How does an antibody grip a surface where glutamates lie right beside aromatic rings and aliphatic side chains? Covering the greasy parts is usually favorable, but taking water away from a carboxylate is costly unless it gets a polar partner in return. That was the problem at this site on the divalent-cation tolerance protein CutA from a Myxococcales bacterium. All structures and binding effects here are a prediction model's presumably reasonable guesses, and none was measured.

Target: MRIILSTHPTENAHSFAEQLVNEGLAGCIQVQERATSIYRWQGATHREVESLLTIKTPTEMVSKLRTRFLELHPYEVPEFLPLSVDETLANQTYLDWLRGLDSNTG

Starting antibody Fv: VH: EVQLVESGGGLVQPGGSLRLSCAASGYTLTIGKVNWVRQAPGKGLEWVGWILVSYDFATYAADFKRRFTFSLDTSKSTAYLQMNSLRAEDTAVYYCAKRPDSPKSFKQYFDVWGQGTLVTVSS VL: DIQMTQSPSSLSASVGDRVTITCSASQDIKKHLNWYQQKPGKAPKVLIYFADKLQSGVPSRFSGSGSGTDFTLTISSLQPEDFATYYCQQSFTPPFTFGQGTKVEIK

A model of the two together, with the target as the first chain:
């Protein structure tokens, strides 16, 4: 199980997240609007309002997810930061749901 | 001043191969998306695909995915389009184009275009 | 893929005429629609981006409108240098498809 930290322009963040979930590439994506990103670019400090994405996906899906993410993402330097999950301490029922191991994922 | 210059076009027989170059000047090619767009004689514009420089990752329109390959030489600030198994319908002017540079911009229009290079596929 | 349909395919107009070109998308693209001008033997030049934003250096007689699936490019008073082919392009999701073009000719 992986958590992918990412960002997206707020206008299309929900549509982008829905597409990835509907294509079976992520079990859940949380979209948090109105994040302010502060960064340096070409000698200046920039302030941009965007959405944060917390993408939850099985480890075996990360490669396919990354491919599709890069095909669709609008940024020239898109954020795709995979984090490990300690599954031994996690809620196992929640992880099973994310993997689609329930009988209704068909 | 940012400029793109295509080269490598010419006459090639069906089934042949050709490599186009897109040389960037006025900046170093370190980020961005280099787009390829073609135009058959007397026809409209067709997006071929792009290469995302920061990830060295290519995206192709479906019709080109199997025969065309994008690559980069960042030391020369140059993108390449390798075309294989060329067909008569690949006859076109090939443009490279870029959008305004910014790591977080969603300005998805092409503000810089090369002059184009003609590829003619003929027996 | 999102299909873009322009109308008309061509038109004839006189200097000073108001010209309207439409573009329809096969699905909702919000405001992610660009307009380009192309003269013979030249690369395209962006006029309008994000449906209604005028590119720097483009004369104010050009304007864009629309959202969702239906978009319009307007030239308020046609000038001699405006005889060209115009393309819409969706920039909502790859592949970034173009309309088939609208040729504006001298009447």

Numbering is sequential along each chain. Antibody residues are marked heavy or light, and each variant was made from the parent sequence, meaning the best design up to that point.

The first variant combined heavy T59->I, heavy R99->I and light T93->F. Its predicted hold was looser than the parent sequence's. Heavy R99, in CDR-H3, had formed a salt bridge with target E76 and a hydrogen bond to the target P74 backbone, neither of which an isoleucine side chain can make. That may explain the loss, but the complex could not be modelled reliably.

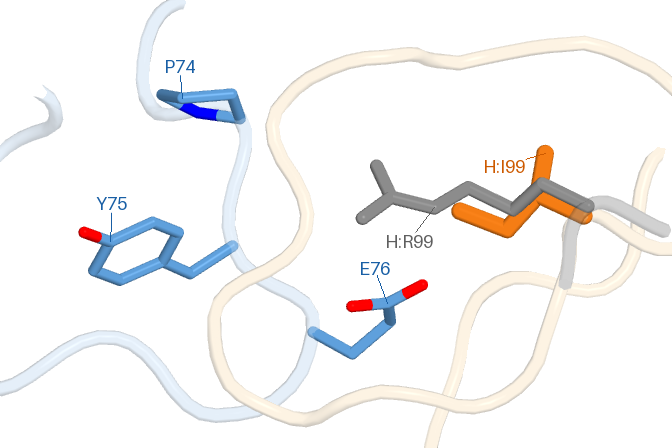
Heavy R99->I near target P74, Y75 and E76, with the old side chain gray, the new one orange and target residues blue. In every panel, a dashed line is a polar contact in that particular model; a bond that most other predictions lack is treated as absent in the text.

Heavy K104->N, heavy S105->Y and light F92->N greatly decreased predicted affinity. Heavy K104 had lain against target Y39 and Y75 while pairing with E50; the other two residues had only grazed the target. No dependable structure emerged, so blaming the salt bridge remained a guess.

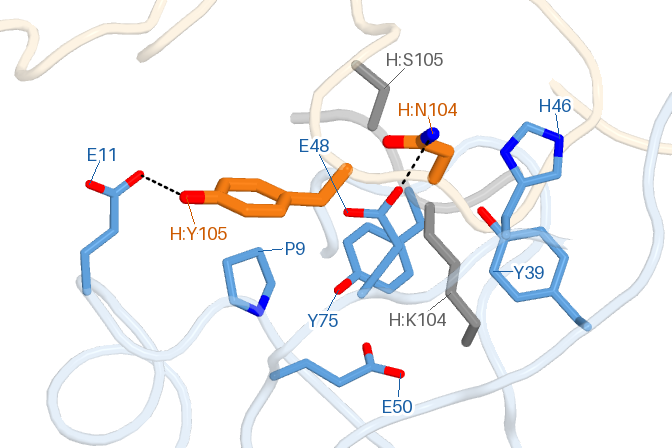
Heavy K104->N and S105->Y near target Y39, E48, E50 and Y75.

After heavy I31->N and S102->N, computed binding was reduced. Heavy I31, in CDR-H1, had covered target W41 and V77, a patch probably less suited to an amide, and heavy S102 had bonded to target E76 through its backbone. The new arrangement was uncertain.

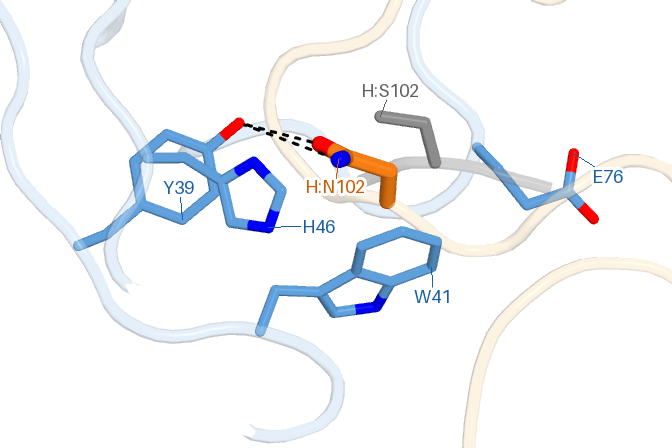
Heavy S102->N near target Y39, W41, H46 and E76.

With heavy G32->N and K104->F, the predicted hold was far looser, and no convincing binding mode appeared. Phenylalanine could not replace lysine's charge beside target E50, and losing glycine may also have strained CDR-H1.

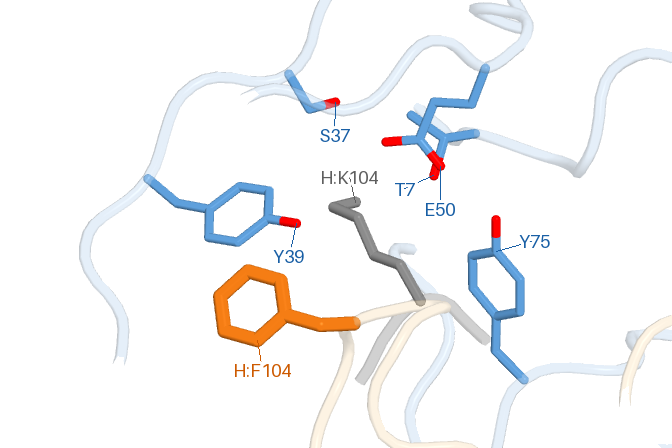
Heavy K104->F near target S37, Y39, E50 and Y75.

Heavy D101->F, S102->E and K104->H, all in CDR-H3, greatly increased predicted affinity, and this variant became the parent sequence. Heavy D101 had put a negative charge beside target E76, whereas phenylalanine packed against E76 and V77. Heavy E102 hydrogen bonded to target Y39 and lay against W41, despite having target E48 nearby. Heavy H104 traded the salt bridge with target E50 for a hydrogen bond and rested on S37 and Y39, so lysine was not essential there.

Elsewhere, heavy K33 gained a salt bridge to target E76, and heavy I31 left its hydrophobic patch. Replacing repulsion with packing plausibly helped, but the three edits shared the credit.

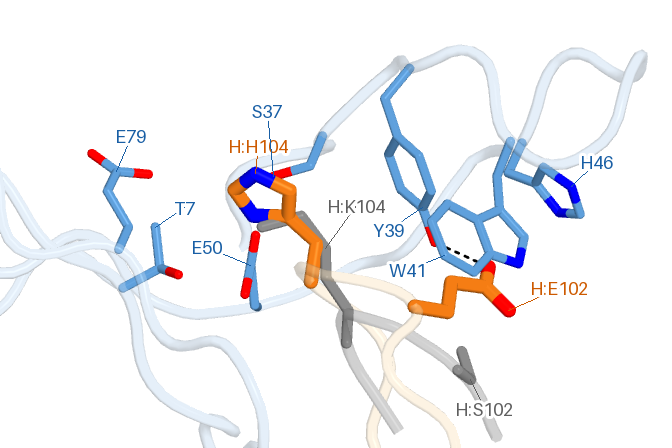
Heavy K104->H and S102->E near target S37, Y39, W41 and E50.

Modelled binding fell after heavy L52->N, Y55->E and S105->M. Heavy E55 formed a salt bridge with target R66, and heavy M105 reached target E48. However, heavy N52 kept little of leucine's contact with target L70, and heavy K33 lost its salt bridge. The new contacts apparently did not compensate.

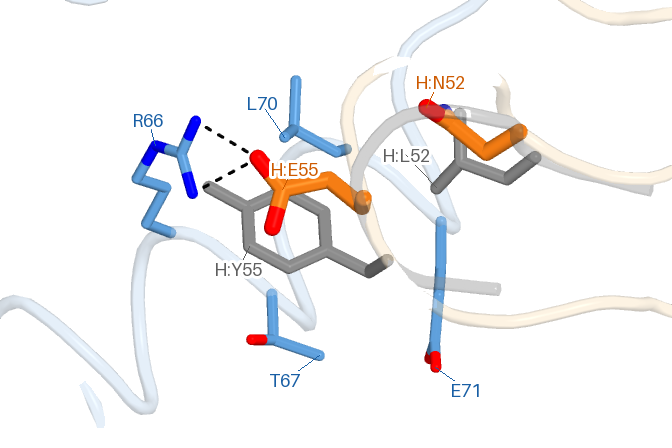
Heavy Y55->E and L52->N near target R66, T67, L70 and E71.

The variant with heavy F101->K, P103->V and S105->R had a far looser predicted hold than the parent sequence. It removed the ring lying on target E76 and V77, along with the proline against target W41. Packing and loop shape may both have suffered, though no trustworthy structure was available to check.

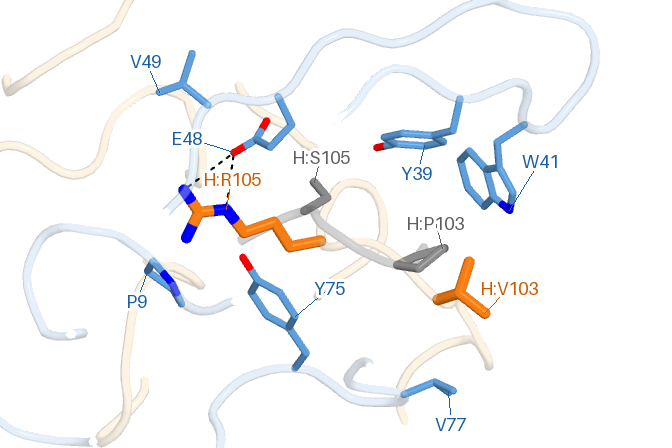
Heavy S105->R and P103->V near target Y39, W41, E48 and V77.

Heavy F57->E, P100->L and P103->F sharply decreased expected affinity and left the antibody's placement unresolved. Heavy F57 had rested on target E71, where glutamate risked repulsion, and removing two prolines may have loosened CDR-H3.

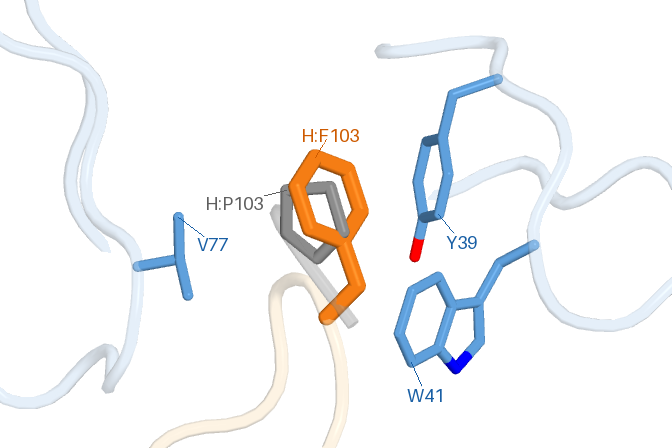
Heavy P103->F near target Y39, W41 and V77.

After heavy K33->R and S105->T, predicted binding improved, and both edits were carried forward. Arginine kept the salt bridge with target E76 and hydrogen bonded to the backbone of target L70, E71 and H73, a job suited to its broad guanidinium group. Threonine packed and hydrogen bonded with target E48, which serine had only brushed. Either edit could have contributed.

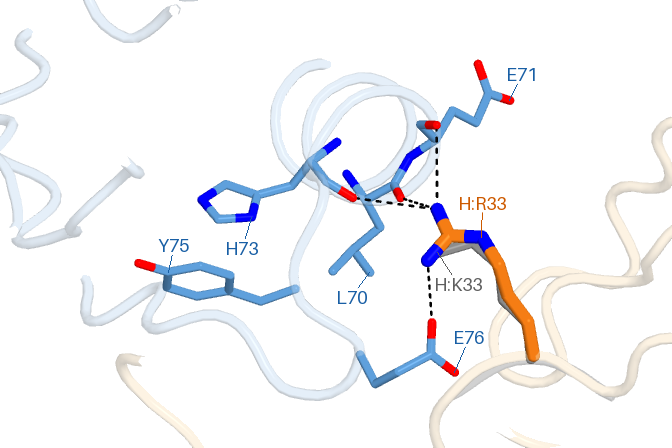
Heavy K33->R near target L70, E71, H73 and E76.

Heavy G32->R and P103->T made the modelled hold far looser. Arginine reached target E76, while threonine exchanged proline's contact with target W41 for V77. Heavy F101 came off target E76, and heavy Y55 lost its hydrogen bond to target R66, suggesting a disturbance beyond the edited positions.

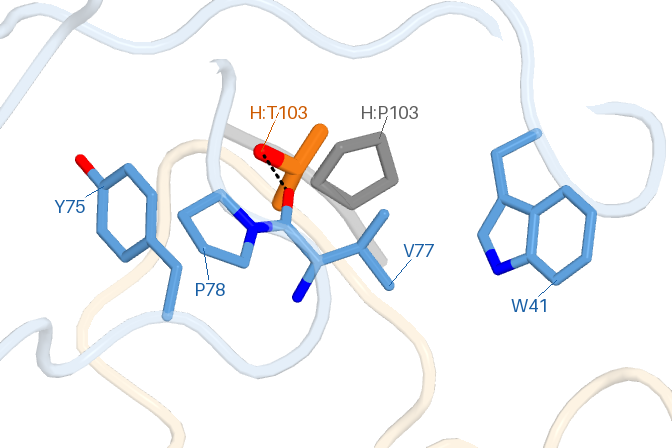
Heavy P103->T near target W41, Y75, V77 and P78.

Heavy Y55->L and F106->D increased predicted affinity and joined the parent sequence. Leucine, in CDR-H2, gave up the hydrogen bond to target R66 but fitted against T67 and L70 on the target helix. Aspartate stayed on target P9 without phenylalanine's contacts to P74 and Y75, and heavy E102 gained a hydrogen bond to target H46. With this mix of gains and losses, the contacts only partly explained the result.

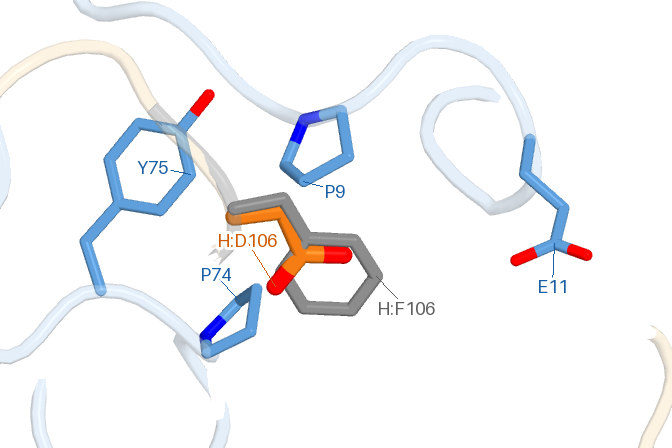
Heavy F106->D near target P9, E11, P74 and Y75.

Computed binding was reduced after heavy R99->I and T105->S. The new residues still touched target E76 and E48, respectively, so the contacts gave no clear reason. Removing positive charge near an acidic surface was one possibility.

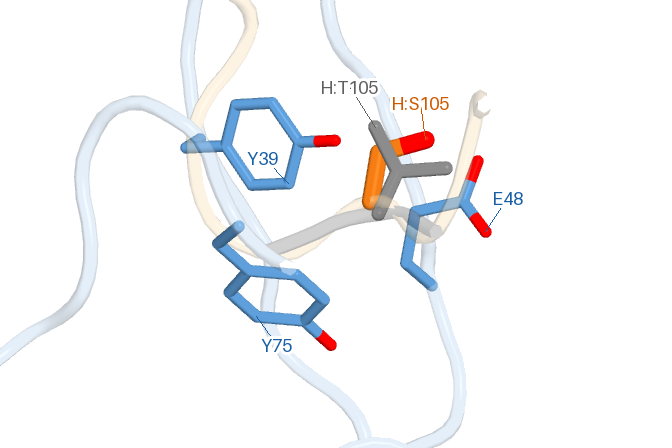
Heavy T105->S near target Y39, E48 and Y75.

With heavy S54->D and K107->H, the predicted hold was about as firm as before, and the parent sequence stayed. Aspartate gained a salt bridge to target R66, perhaps offset by lost packing at target E76 and E11. Heavy position 107 made no lasting contact either way.

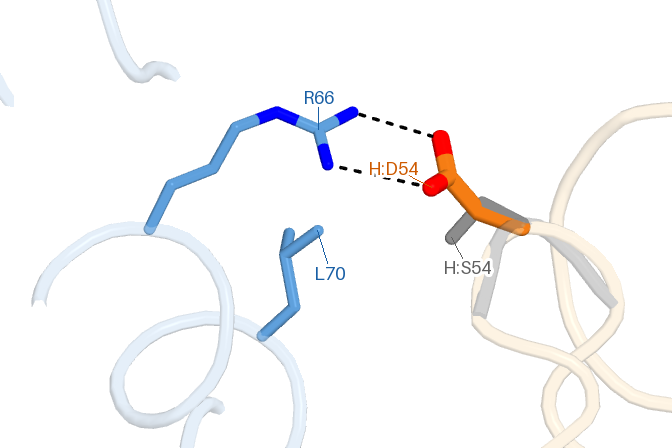
Heavy S54->D near target R66 and L70.

Heavy L55->P and H104->S greatly decreased modelled affinity. Serine kept the hydrogen bond to target E50 but lost histidine's packing against S37 and E50, suggesting that bulk mattered there. Proline still touched target T67 and L70, though it may have strained CDR-H2.

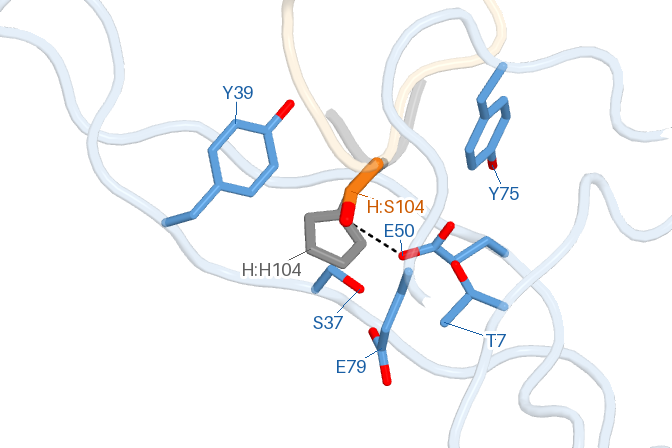
Heavy H104->S near target S37, Y39 and E50.

After heavy F101->D and H104->K, predicted binding was much reduced. Both edits restored starting residues. Lysine recovered its salt bridge with target E50, while aspartate touched target W41 instead of E76 and V77. Since heavy E102 remained, the phenylalanine, the histidine or both appeared to matter in their own right.

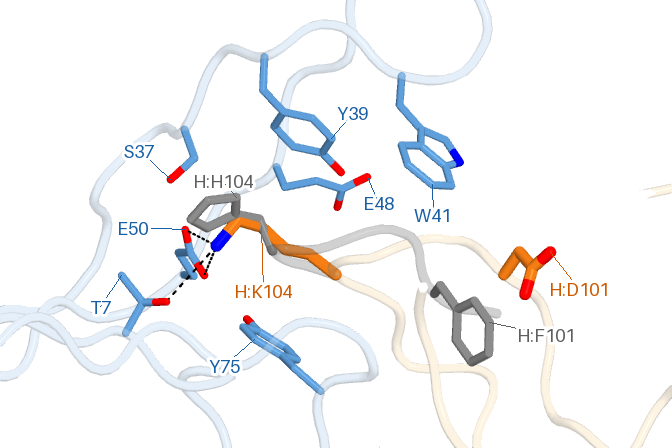
Heavy H104->K and F101->D near target S37, Y39, W41 and E50.

The best design was therefore the one carrying heavy K33->R, Y55->L, D101->F, S102->E, K104->H, S105->T and F106->D, with the light chain unchanged. Its interface was modelled with confidence, and its predicted binding was far better than at the start.

Final sequence: VH: EVQLVESGGGLVQPGGSLRLSCAASGYTLTIGRVNWVRQAPGKGLEWVGWILVSLDFATYAADFKRRFTFSLDTSKSTAYLQMNSLRAEDTAVYYCAKRPFEPHTDKQYFDVWGQGTLVTVSS VL: DIQMTQSPSSLSASVGDRVTITCSASQDIKKHLNWYQQKPGKAPKVLIYFADKLQSGVPSRFSGSGSGTDFTLTISSLQPEDFATYYCQQSFTPPFTFGQGTKVEIK

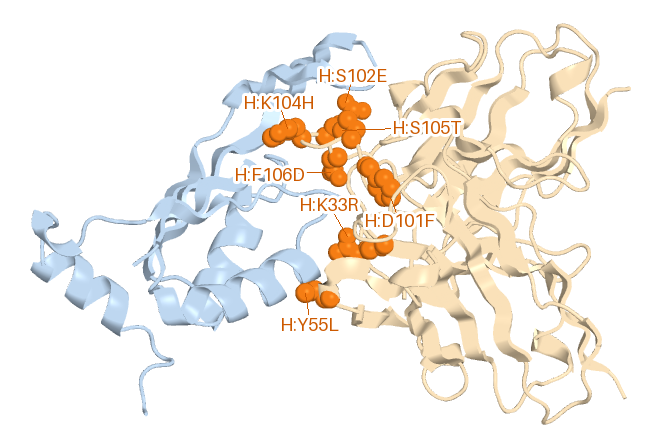
The whole final complex, with the target pale blue, the antibody pale orange and side chains that differ from the start as orange spheres.

Overall, the predictions favored CDR-H3 covering the target's aromatic strand residues and the adjoining loop: a hydrophobic ring at heavy 101 against target E76 and V77, a hydrogen bond acceptor at heavy 102 for target Y39 and H46, proline at heavy 103 against target W41, histidine at heavy 104 to both pack and bond with target E50, and threonine at heavy 105 beside target E48. They also favored arginines at heavy 33 and 99 around target E76, and hydrophobic side chains at heavy 52, 55 and 57 along the helix. Light K30 and H32, never varied, supplied polar contacts at target E11 and N12.

The predictions disfavored charge at heavy 101, a small residue at heavy 104, and replacing heavy G32, R99 or P103, although each was tested only alongside other edits. An added salt bridge did not guarantee better predicted binding when packing was lost elsewhere.